Student: The target is integration host factor subunit beta from Rhodopseudomonas palustris: MIKSELVQRIAEHNPHLYQRDVENIVNAILDEIVDALARGDRVELRGFGAFSVKHRPARAGRNPRTGAHVPVDQKSVPFFKTGKEMRERLNREPGNTDTGA

The starting design is an antibody Fv: VH: QVQLQQSGPRLVRPSQTLSLTCAISGDSVNNKTVFWSWIRQSPSRGLEWLGRTILSEKVYNDYAVSVKSRITVNPDTSRNQFTLQLNSVTPEDTALYYCARDDKDSSPGLEDAFDYWGQGTLVTVSS VL: QSALTQPASVSGSPGQSITISCTGTSSDVGIMLYVNWYQQHPDKAPKVLLYENSKRPSGVSSRFSGSKSGNTASLTISGLQAEDQADYHCSSKANLIEHVFGGGTKLTVL

Co-folded model of the target and the binder:
């Protein structure tokens, strides 16, 4: 599912809102999350999960064409950890038949 | 071609209910991509949006704060029309009343703009 | 008092350019301000002239143009013609639900 499809689905479930307003709200939420992470802040959304920044240490690597050693600089990466409620929904048992494998 | 045809009484006594009807041709009152609105015009206040309806899985209504305690807008799918009821009218409710269509999404319409209007009904509130 | 302020009247001679302003307060123009313009001839319903500040519907002359800077939107009519004599209304959304209109501007072509 891409962002435009997400916006469309939200607009269909909220018939009293203009699609332009739904799109602007979705973009504002995403932009606020990005801006917080760019500052090094954590974003905690109760009942959903938390976004944070992880810093990967500098390391040595290799040029795959020559085998030469090259440095790989430290970088920051986004990290998301689910909350309890989301994990429970993702692992909900719909009724299964265990084959004993 | 979308057309909006208004009907209703032109004279209403104070404290009574103003009732107007807007019949739709070329579109359906249950079109999920548009709002159906009532707008009025007076010399003292100009154009004034009163409220709207949209019929999706159920009826959704929105009303201007200034009239929300007195207004009801209802769709009628059997007659392909929508109505305005404004309760407890006073002479300040004397105005030219319009129904109008407004696109809820951008394709192919004019999002947030009233693209089709009724012919207008001058309603006078007096004894 | 309208939430959007327009001059009550403007005038111009044929062939001139004129500009009609529409100014909101900061609370009335909100986060999501998109200004529409309507033209209204005597005894007729309003007709969409511009939407989303500056976009023209099909069939609207390029003589009509719009802009917005801060809390002020402007409608400019170039090459003024006798048929342009009408009332002009701006509108915006004050919030996710309510539409507000300016008080209207009467354009006289001299």
């Amino acid at each position: 599912m891409i962002k435009s499809e997400l916006v469309q689905r939200i607009a269909e479930h909220n018939p009293h809102l203009y699609q332009r307003d739904v799109e602007n709200i979705v973009n504002a939420i995403l932009d606020e999350i990005v801006d917080a992470l760019a500052r090094g802040d954590r974003v905690e959304l109760r009942g959903f999960g938390a976004f944070s920044v992880k810093h990967r240490p500098a390391r040595a690597g290799r040029n795959p064409r020559t085998g030469a050693h090259v440095p790989v600089d430290q970088k920051s990466v986004p990290f998301f950890k689910t909350g309890k409620e989301m994990r429970e929904r993702l692992n909900r048992e719909p009724g299964n038949t265990d084959t004993g494998a | 071609q979308v057309q909006l045809q208004q009907s209703g009484p032109r004279l209403v006594r104070p404290s009574q209910t103003l009732s107007l009807t807007c019949a739709i041709s070329g579109d359906s009152v249950n079109n999920k991509t548009v709002f159906w609105s009532w707008i009025r015009q007076s010399p003292s206040r100009g154009l004034e949006w009163l409220g709207r309806t949209i019929l999706s899985e159920k009826v959704y209504n929105d009303y201007a704060v200034s009239v929300k305690s007195r207004i009801t807008v209802n769709p009628d799918t059997s007659r392909n029309q929508f109505t305005l009821q404004l309760n407890s009218v006073t002479p300040e409710d004397t105005a030219l009343y319009y129904c109008a269509r407004d696109d809820k999404d951008s394709s192919p319409g004019l999002e947030d703009a009233f693209d089709y209007w009724g012919q207008g009904t001058l309603v006078t509130v007096s004894s | 008092q309208s939430a959007l302020t327009q001059p009550a009247s403007v005038s111009g001679s044929p062939g001139q350019s004129i500009t009609i302003s529409c100014t909101g307060t900061s609370s009335d123009v909100g986060i999501m301000l998109y200004v529409n313009w309507y033209q209204q001839h005597p005894d007729k319903a309003p007709k969409v002239l511009l939407y989303e500040n500056s976009k023209r519907p099909s069939g609207v002359s390029s003589r009509f143009s719009g802009s917005k800077s801060g809390n002020t939107a402007s409608l400019t009519i170039s090459g003024l013609q006798a048929e342009d004599q009408a009332d002009y209304h701006c509108s915006s959304k004050a919030n996710l639900i309510e539409h507000v209109f300016g008080g209207g501007t009467k354009l006289t072509v001299l």

How does it sit on the target?

Tutor: It has no reliable placement. All structures and binding outcomes here are computed, not measured. Numbering runs sequentially along each chain. H: and L: mark the antibody's heavy and light chains, and residues without a prefix belong to the target.

Student: Is predicted binding worse or better with H:D105Y, H:D115E and L:I97T?

Tutor: Far better, and this candidate becomes the parent sequence, the base for further substitutions. A defined pose appears, with H:Y105 in CDR-H3 lying against A11 and Q19. An aromatic ring plausibly covers that helical surface better than a small carboxylate. L:T97 only grazes H16 and H:E115 makes no lasting contact, but the three changes share the credit.

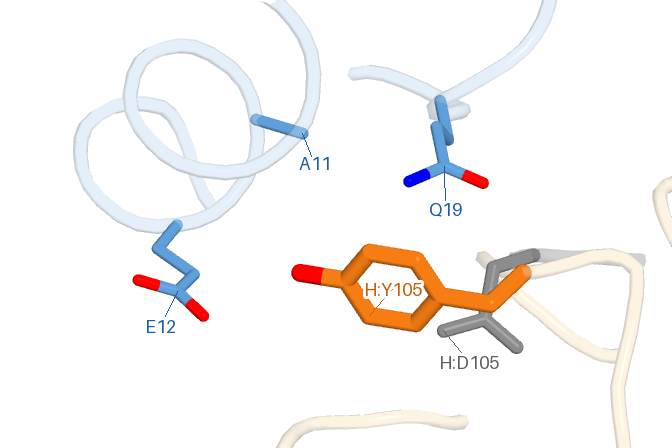
H:D105Y beside A11, E12 and Q19, with the old side chain gray, the new one orange and target residues blue. Throughout, dashed lines are the polar contacts of just the one model drawn; the discussion ignores those that don't recur across predictions.

Student: What do H:D102T and L:K93Q do to the modelled strength of the complex?

Tutor: They weaken it. H:T102 preserves the aspartate's hydrogen bond and packing with Y18. In CDR-L3, L:Q93 removes a positive charge near R20 but trades a salt bridge to D21 for a hydrogen bond. H:R52 also loses its bond to Y18. These losses may outweigh the relief from repulsion.

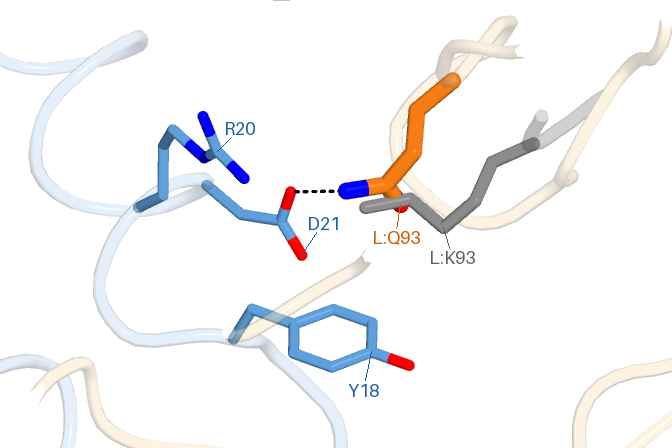
L:K93Q with Y18, R20 and D21.

Student: Is a candidate with H:D102E, H:D103N, H:S107K and L:K93H expected to keep, gain or lose binding?

Tutor: Likely to lose a great deal. The heavy-chain positions keep their Y18 contacts or, for H:K107, stay off the target. L:H93 hydrogen-bonds to D21 without the salt bridge, and H:D112 stops packing against R20. Such modest shifts don't explain so large a drop.

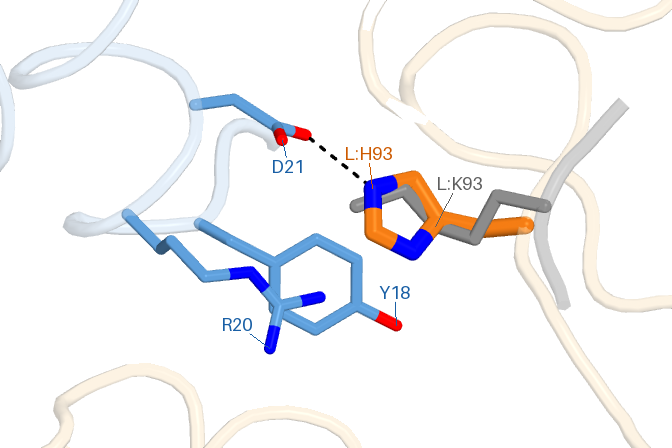
L:K93H with Y18, R20 and D21.

Student: Is computed binding worse or better with H:K104R, L:L33K and L:K93Q?

Tutor: Probably worse. In CDR-H3, H:R104 repeats the lysine's hydrogen bonds to the backbone of A11, N14, P15 and L17, while L:K33 just reaches N24. L:Q93 bonds to R20 and D21, but giving up the salt bridge may be a cost.

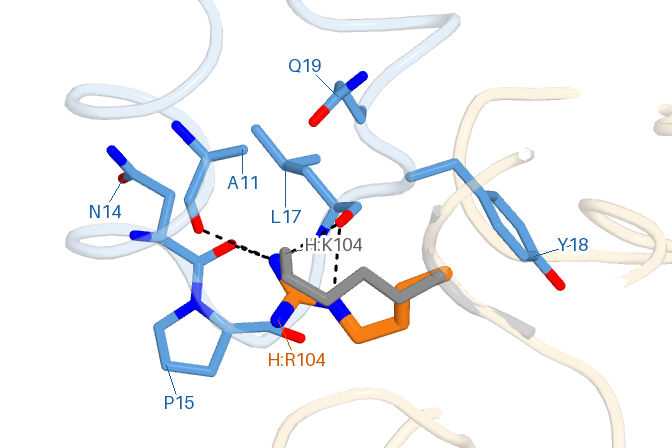
H:K104R with A11, N14, P15 and L17.

Student: What do H:D103N and H:K104R do to predicted affinity?

Tutor: They weaken it slightly. H:N103 brushes Y18 as the aspartate does, and H:R104 retains the backbone bonds. The contacts offer no clear cause.

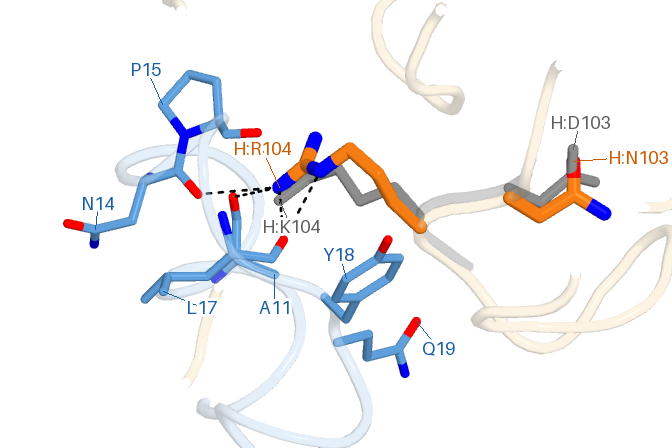
H:K104R and H:D103N with A11, P15, Y18 and neighbouring target residues.

Student: Should H:S56Y with H:D102T keep, gain or lose binding?

Tutor: It is expected to keep about the same binding, so the parent sequence stays. In CDR-H2, H:Y56 still meets P15 and adds a hydrogen bond to the E12 backbone, while H:T102 holds Y18. However, H:R52 loses its bonds to H16 and Y18, so gains and losses may cancel.

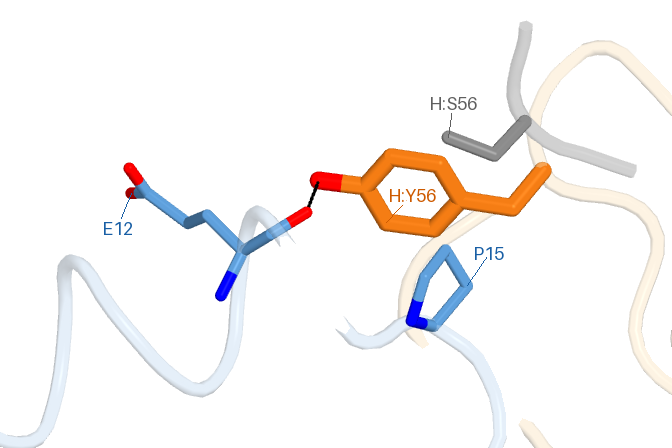
H:S56Y with E12 and P15.

Student: Is predicted binding worse or better with H:F35N, H:D102Y, L:L33W and L:E52G?

Tutor: Far worse, with no dependable pose. In the parent sequence, H:F35 rests against P15, H16 and Y18, H:D102 bonds to Y18, and L:E52 forms a salt bridge with R20. Removing both an aromatic surface and a charge partner, while adding bulk beside Y18, could undo that fit.

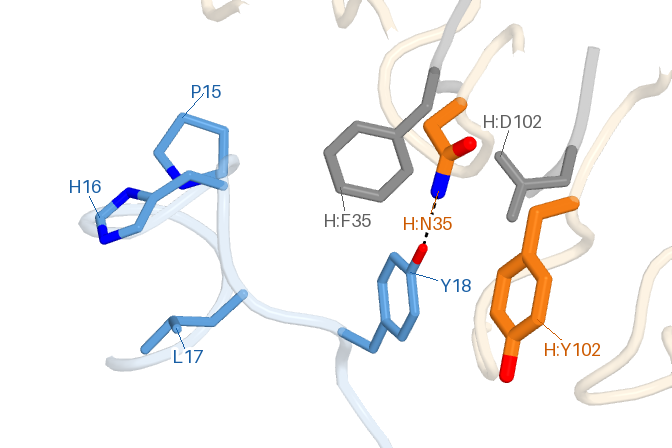
H:F35N and H:D102Y with P15, H16, L17 and Y18.

Student: What do H:R52N and H:K104W do to the computed strength of the complex?

Tutor: They weaken it greatly, and the placement becomes uncertain. H:R52 normally bonds to Y18 and the H16 backbone, and H:K104 to the backbone where a target helix ends. Exposed carbonyls there suit a long, positive hydrogen-bond donor. Tryptophan probably cannot fill that role, and asparagine may be too short to replace arginine.

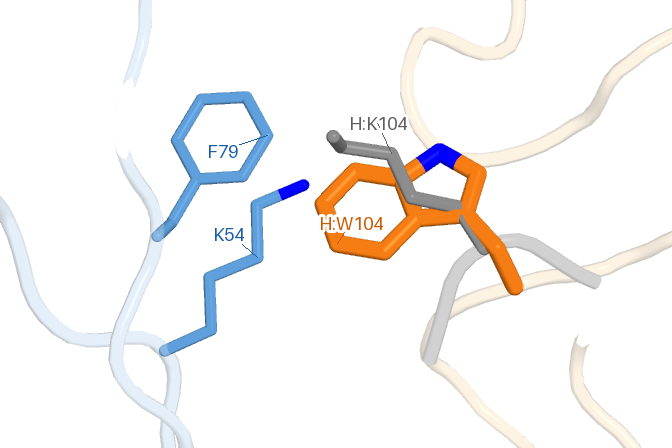
H:K104W with K54 and F79, the old binder laid onto the new pose.

Student: Are H:D102T, H:K104R, H:D112G and L:K93Q together expected to keep, gain or lose binding?

Tutor: Likely to gain slightly, and all four enter the parent sequence. H:T102 holds Y18, H:R104 adds packing against that ring, and L:Q93 bonds to both R20 and D21. H:G112 gives up a salt bridge to R20, but glycine may leave its neighbours room to settle. The other three bring no gain in earlier combinations, which suggests that context matters, though no candidate isolates the glycine.

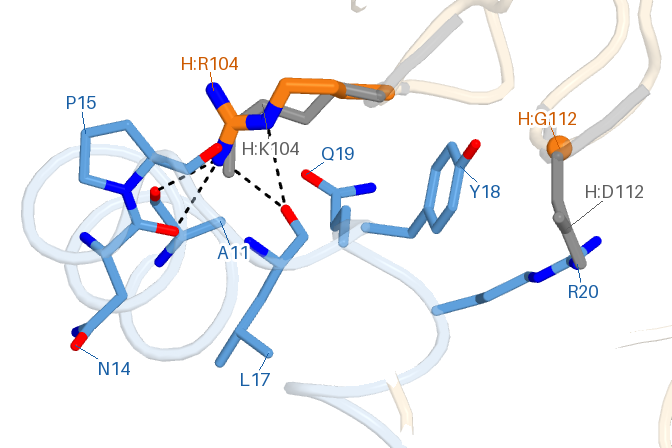
H:K104R and H:D112G with P15, Y18, R20 and neighbouring target residues.

Student: Is modelled binding worse or better with H:I54R, L:Y34D and L:H99F?

Tutor: Far worse, and no pose is trustworthy. In the parent sequence, H:I54 touches P15, L:Y34 lies against R20 and bonds to N24, and L:H99 bonds to Y18. Arginine brings charge to a nonpolar contact, aspartate lacks the ring, and phenylalanine cannot make histidine's hydrogen bond. Any of these could contribute.

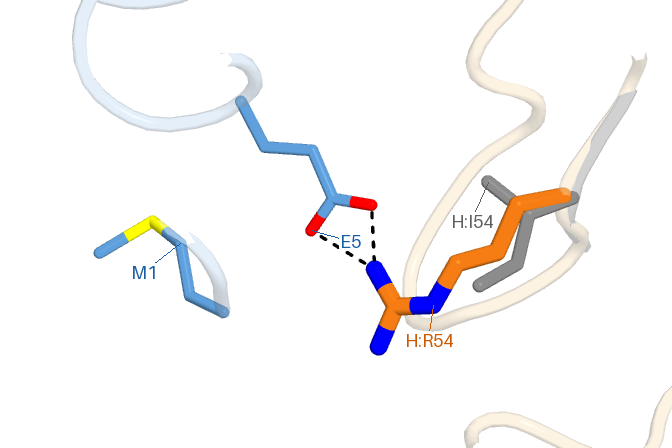
H:I54R with M1 and E5, the old binder laid onto the new pose.

Student: What do H:R52L and L:H99L do to predicted affinity?

Tutor: They weaken it. H:L52 loses the bond to the H16 backbone, and L:L99 only skims Y18, which also loses its bond from H:T102. Leucine side chains cannot hydrogen-bond, and new bonds from H:S106 to Q19 apparently fail to compensate.

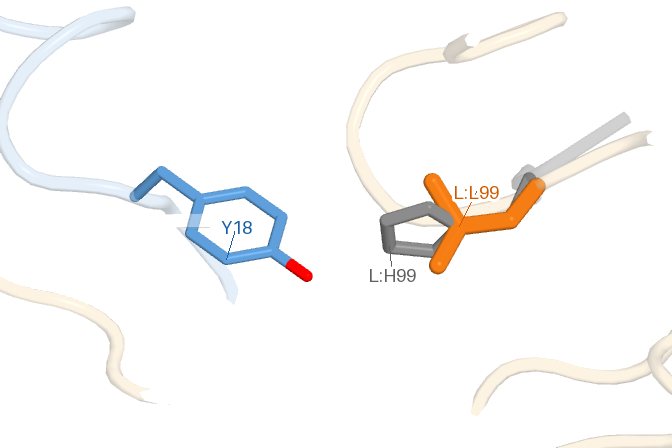
L:H99L with Y18.

Student: Should we expect H:R52L, H:Y60L, H:G112W and L:Q93D to keep, gain or lose binding?

Tutor: Likely to lose heavily, with no settled pose. The substitutions remove the donor to the H16 backbone and a ring against P15. Tryptophan may also crowd Y18 and R20, and L:D93 would put a negative charge beside D21, where glutamine offers a hydrogen bond.

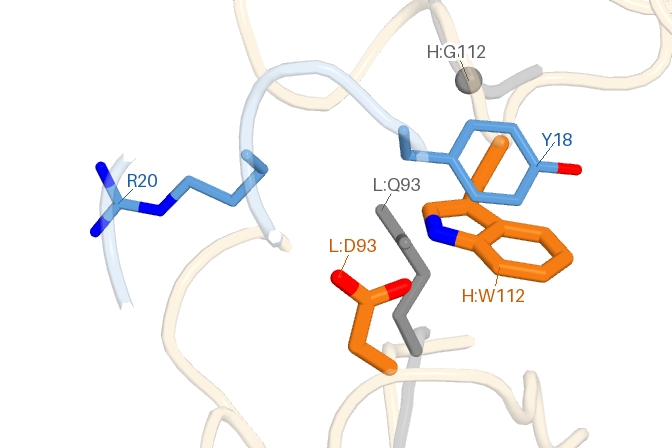
L:Q93D and H:G112W with Y18 and R20, the old binder laid onto the new pose.

Student: Is computed binding worse or better with H:R104A, H:E111Y and L:Q93F?

Tutor: Far worse, and the binder cannot be placed reliably. Alanine cannot reach the carbonyls that H:R104 engages, tyrosine replaces a glutamate bonded to the backbone of Q19 and R20, and phenylalanine offers R20 and D21 no hydrogen bonds. Probably too much of the polar network goes at once.

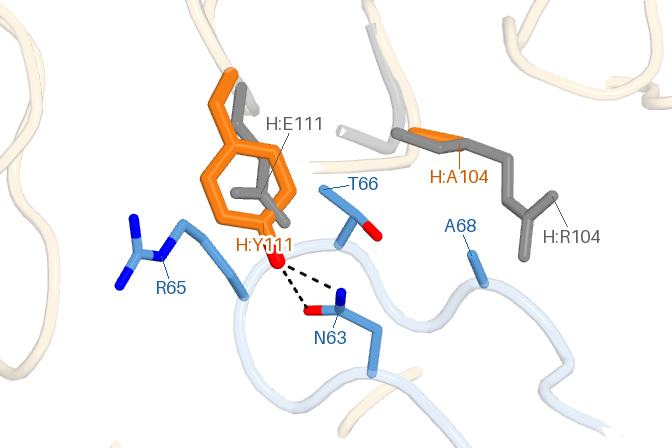
H:R104A and H:E111Y with N63, R65, T66 and A68, the old binder laid onto the new pose.

Student: What do H:S56A and L:L33K do to the modelled strength of the complex?

Tutor: They strengthen it slightly, and both join the parent sequence. H:A56 stays against P15, whose nonpolar ring may prefer alanine to serine. In CDR-L1, the longer L:K33 rests on N24, which leucine hardly reaches, and L:L96 regains contact with L17. Either substitution could be responsible.

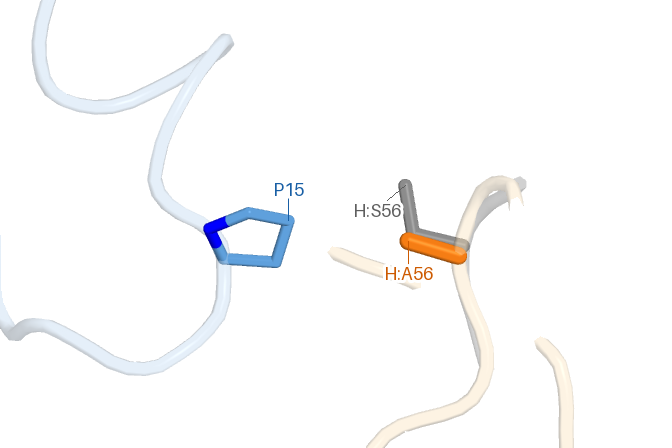
H:S56A with P15.

Student: Is a candidate with H:A56M, H:Y60L, H:G112E and L:K33Q predicted to keep, gain or lose binding?

Tutor: Likely to lose much of it, along with a defined pose. The substitutions disturb packing against P15, H16 and N24, and put a side chain where glycine sits close to Y18 and R20. Size alone at H:56 is an unconvincing cause, since tyrosine fits there in an earlier candidate.

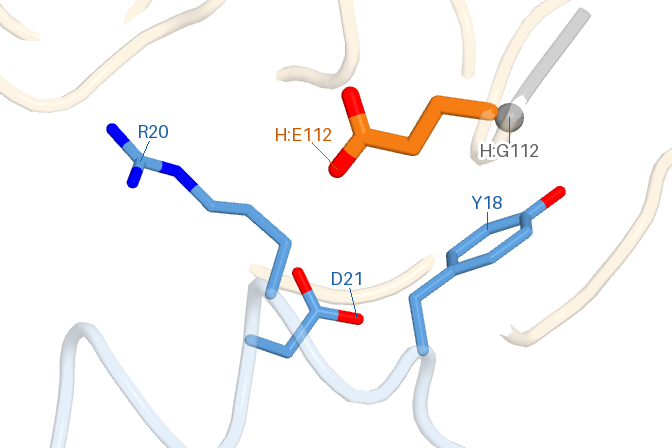
H:G112E with Y18, R20 and D21.

Student: Is predicted binding worse or better with H:T102S, H:D103M, H:R104I and H:G112F?

Tutor: Far worse, without a credible placement. All four CDR-H3 positions border Y18 in the parent sequence. Isoleucine cannot supply arginine's side-chain bonds to the target backbone, and phenylalanine may overfill the space beside R20, but the effects cannot be separated.

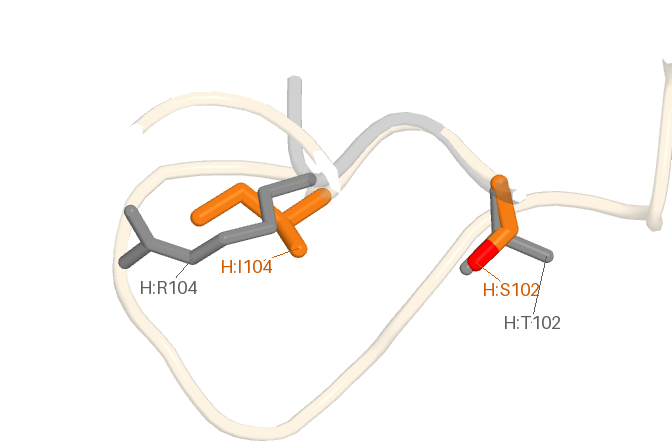
H:R104I and H:T102S, the old binder laid onto the new pose, with no target residue near enough to draw.

Student: What do L:Y34D and L:H99I do to computed affinity?

Tutor: They weaken it greatly. L:D34 gains a salt bridge to R20 but drops tyrosine's bond to N24. L:I99 loses histidine's bond to Y18 and scarcely meets the ring, and H:T102 stops packing there too. A new charge pair apparently cannot repay those losses.

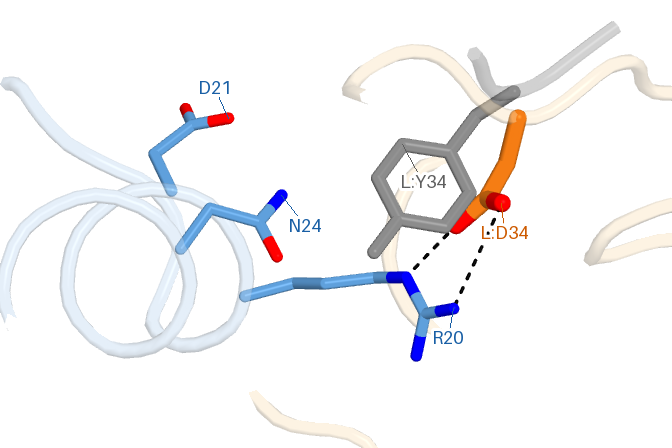
L:Y34D with R20, D21 and N24.

Student: Are H:E111H and L:Q93R expected to keep, gain or lose binding?

Tutor: Likely to keep it about level, so neither is carried forward. H:H111 makes fewer backbone bonds but lies against Y18, Q19 and R20. L:R93 stays on Y18 and exchanges glutamine's hydrogen bonds for a salt bridge with D21. The trades seem to balance.

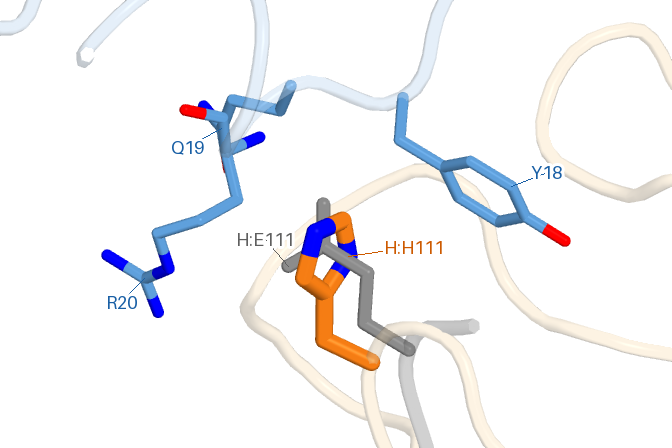
H:E111H with Y18, Q19 and R20.

Student: Which design comes out best overall?

Tutor: The parent sequence as it now stands: VH: QVQLQQSGPRLVRPSQTLSLTCAISGDSVNNKTVFWSWIRQSPSRGLEWLGRTILAEKVYNDYAVSVKSRITVNPDTSRNQFTLQLNSVTPEDTALYYCARTDRYSSPGLEGAFEYWGQGTLVTVSS VL: QSALTQPASVSGSPGQSITISCTGTSSDVGIMKYVNWYQQHPDKAPKVLLYENSKRPSGVSSRFSGSKSGNTASLTISGLQAEDQADYHCSSQANLTEHVFGGGTKLTVL

It carries H:S56A, H:D102T, H:K104R, H:D105Y, H:D112G, H:D115E, L:L33K, L:K93Q and L:I97T. Its predicted binding is far better than the starting design's, with moderate confidence in the interface.

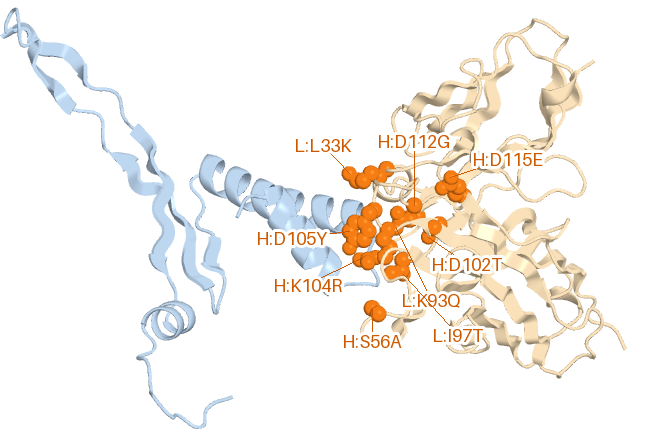
The whole final complex, target pale blue and binder pale orange, with side chains that differ from the start as orange spheres.

Student: What does this target want from a binder?

Tutor: The predictions favor enclosing the loop from N14 to Y18 and the helix ends on either side. Around Y18, they favor side chains that both pack and hydrogen-bond, as H:T102 and L:H99 do. The exposed backbone suits long, positive donors: lysine or arginine at H:104, and arginine at H:52.

P15 takes nonpolar or aromatic surfaces from H:F35, H:I54, H:A56 and H:Y60, while H:Y105 covers A11 and Q19. Along R20, D21 and N24, the favored partners are polar: L:Y34, L:E52, L:K33, and either H:E111 with L:Q93 or H:H111 with L:R93.

The predictions argue against hydrophobic replacements at H:52, H:104 and L:99, aspartate at L:34, leucine at H:60 and bulky residues at H:112. Since every candidate combines substitutions, these preferences are inferences, but they point to preserving the loop's hydrogen bonds while adding packing at its edges.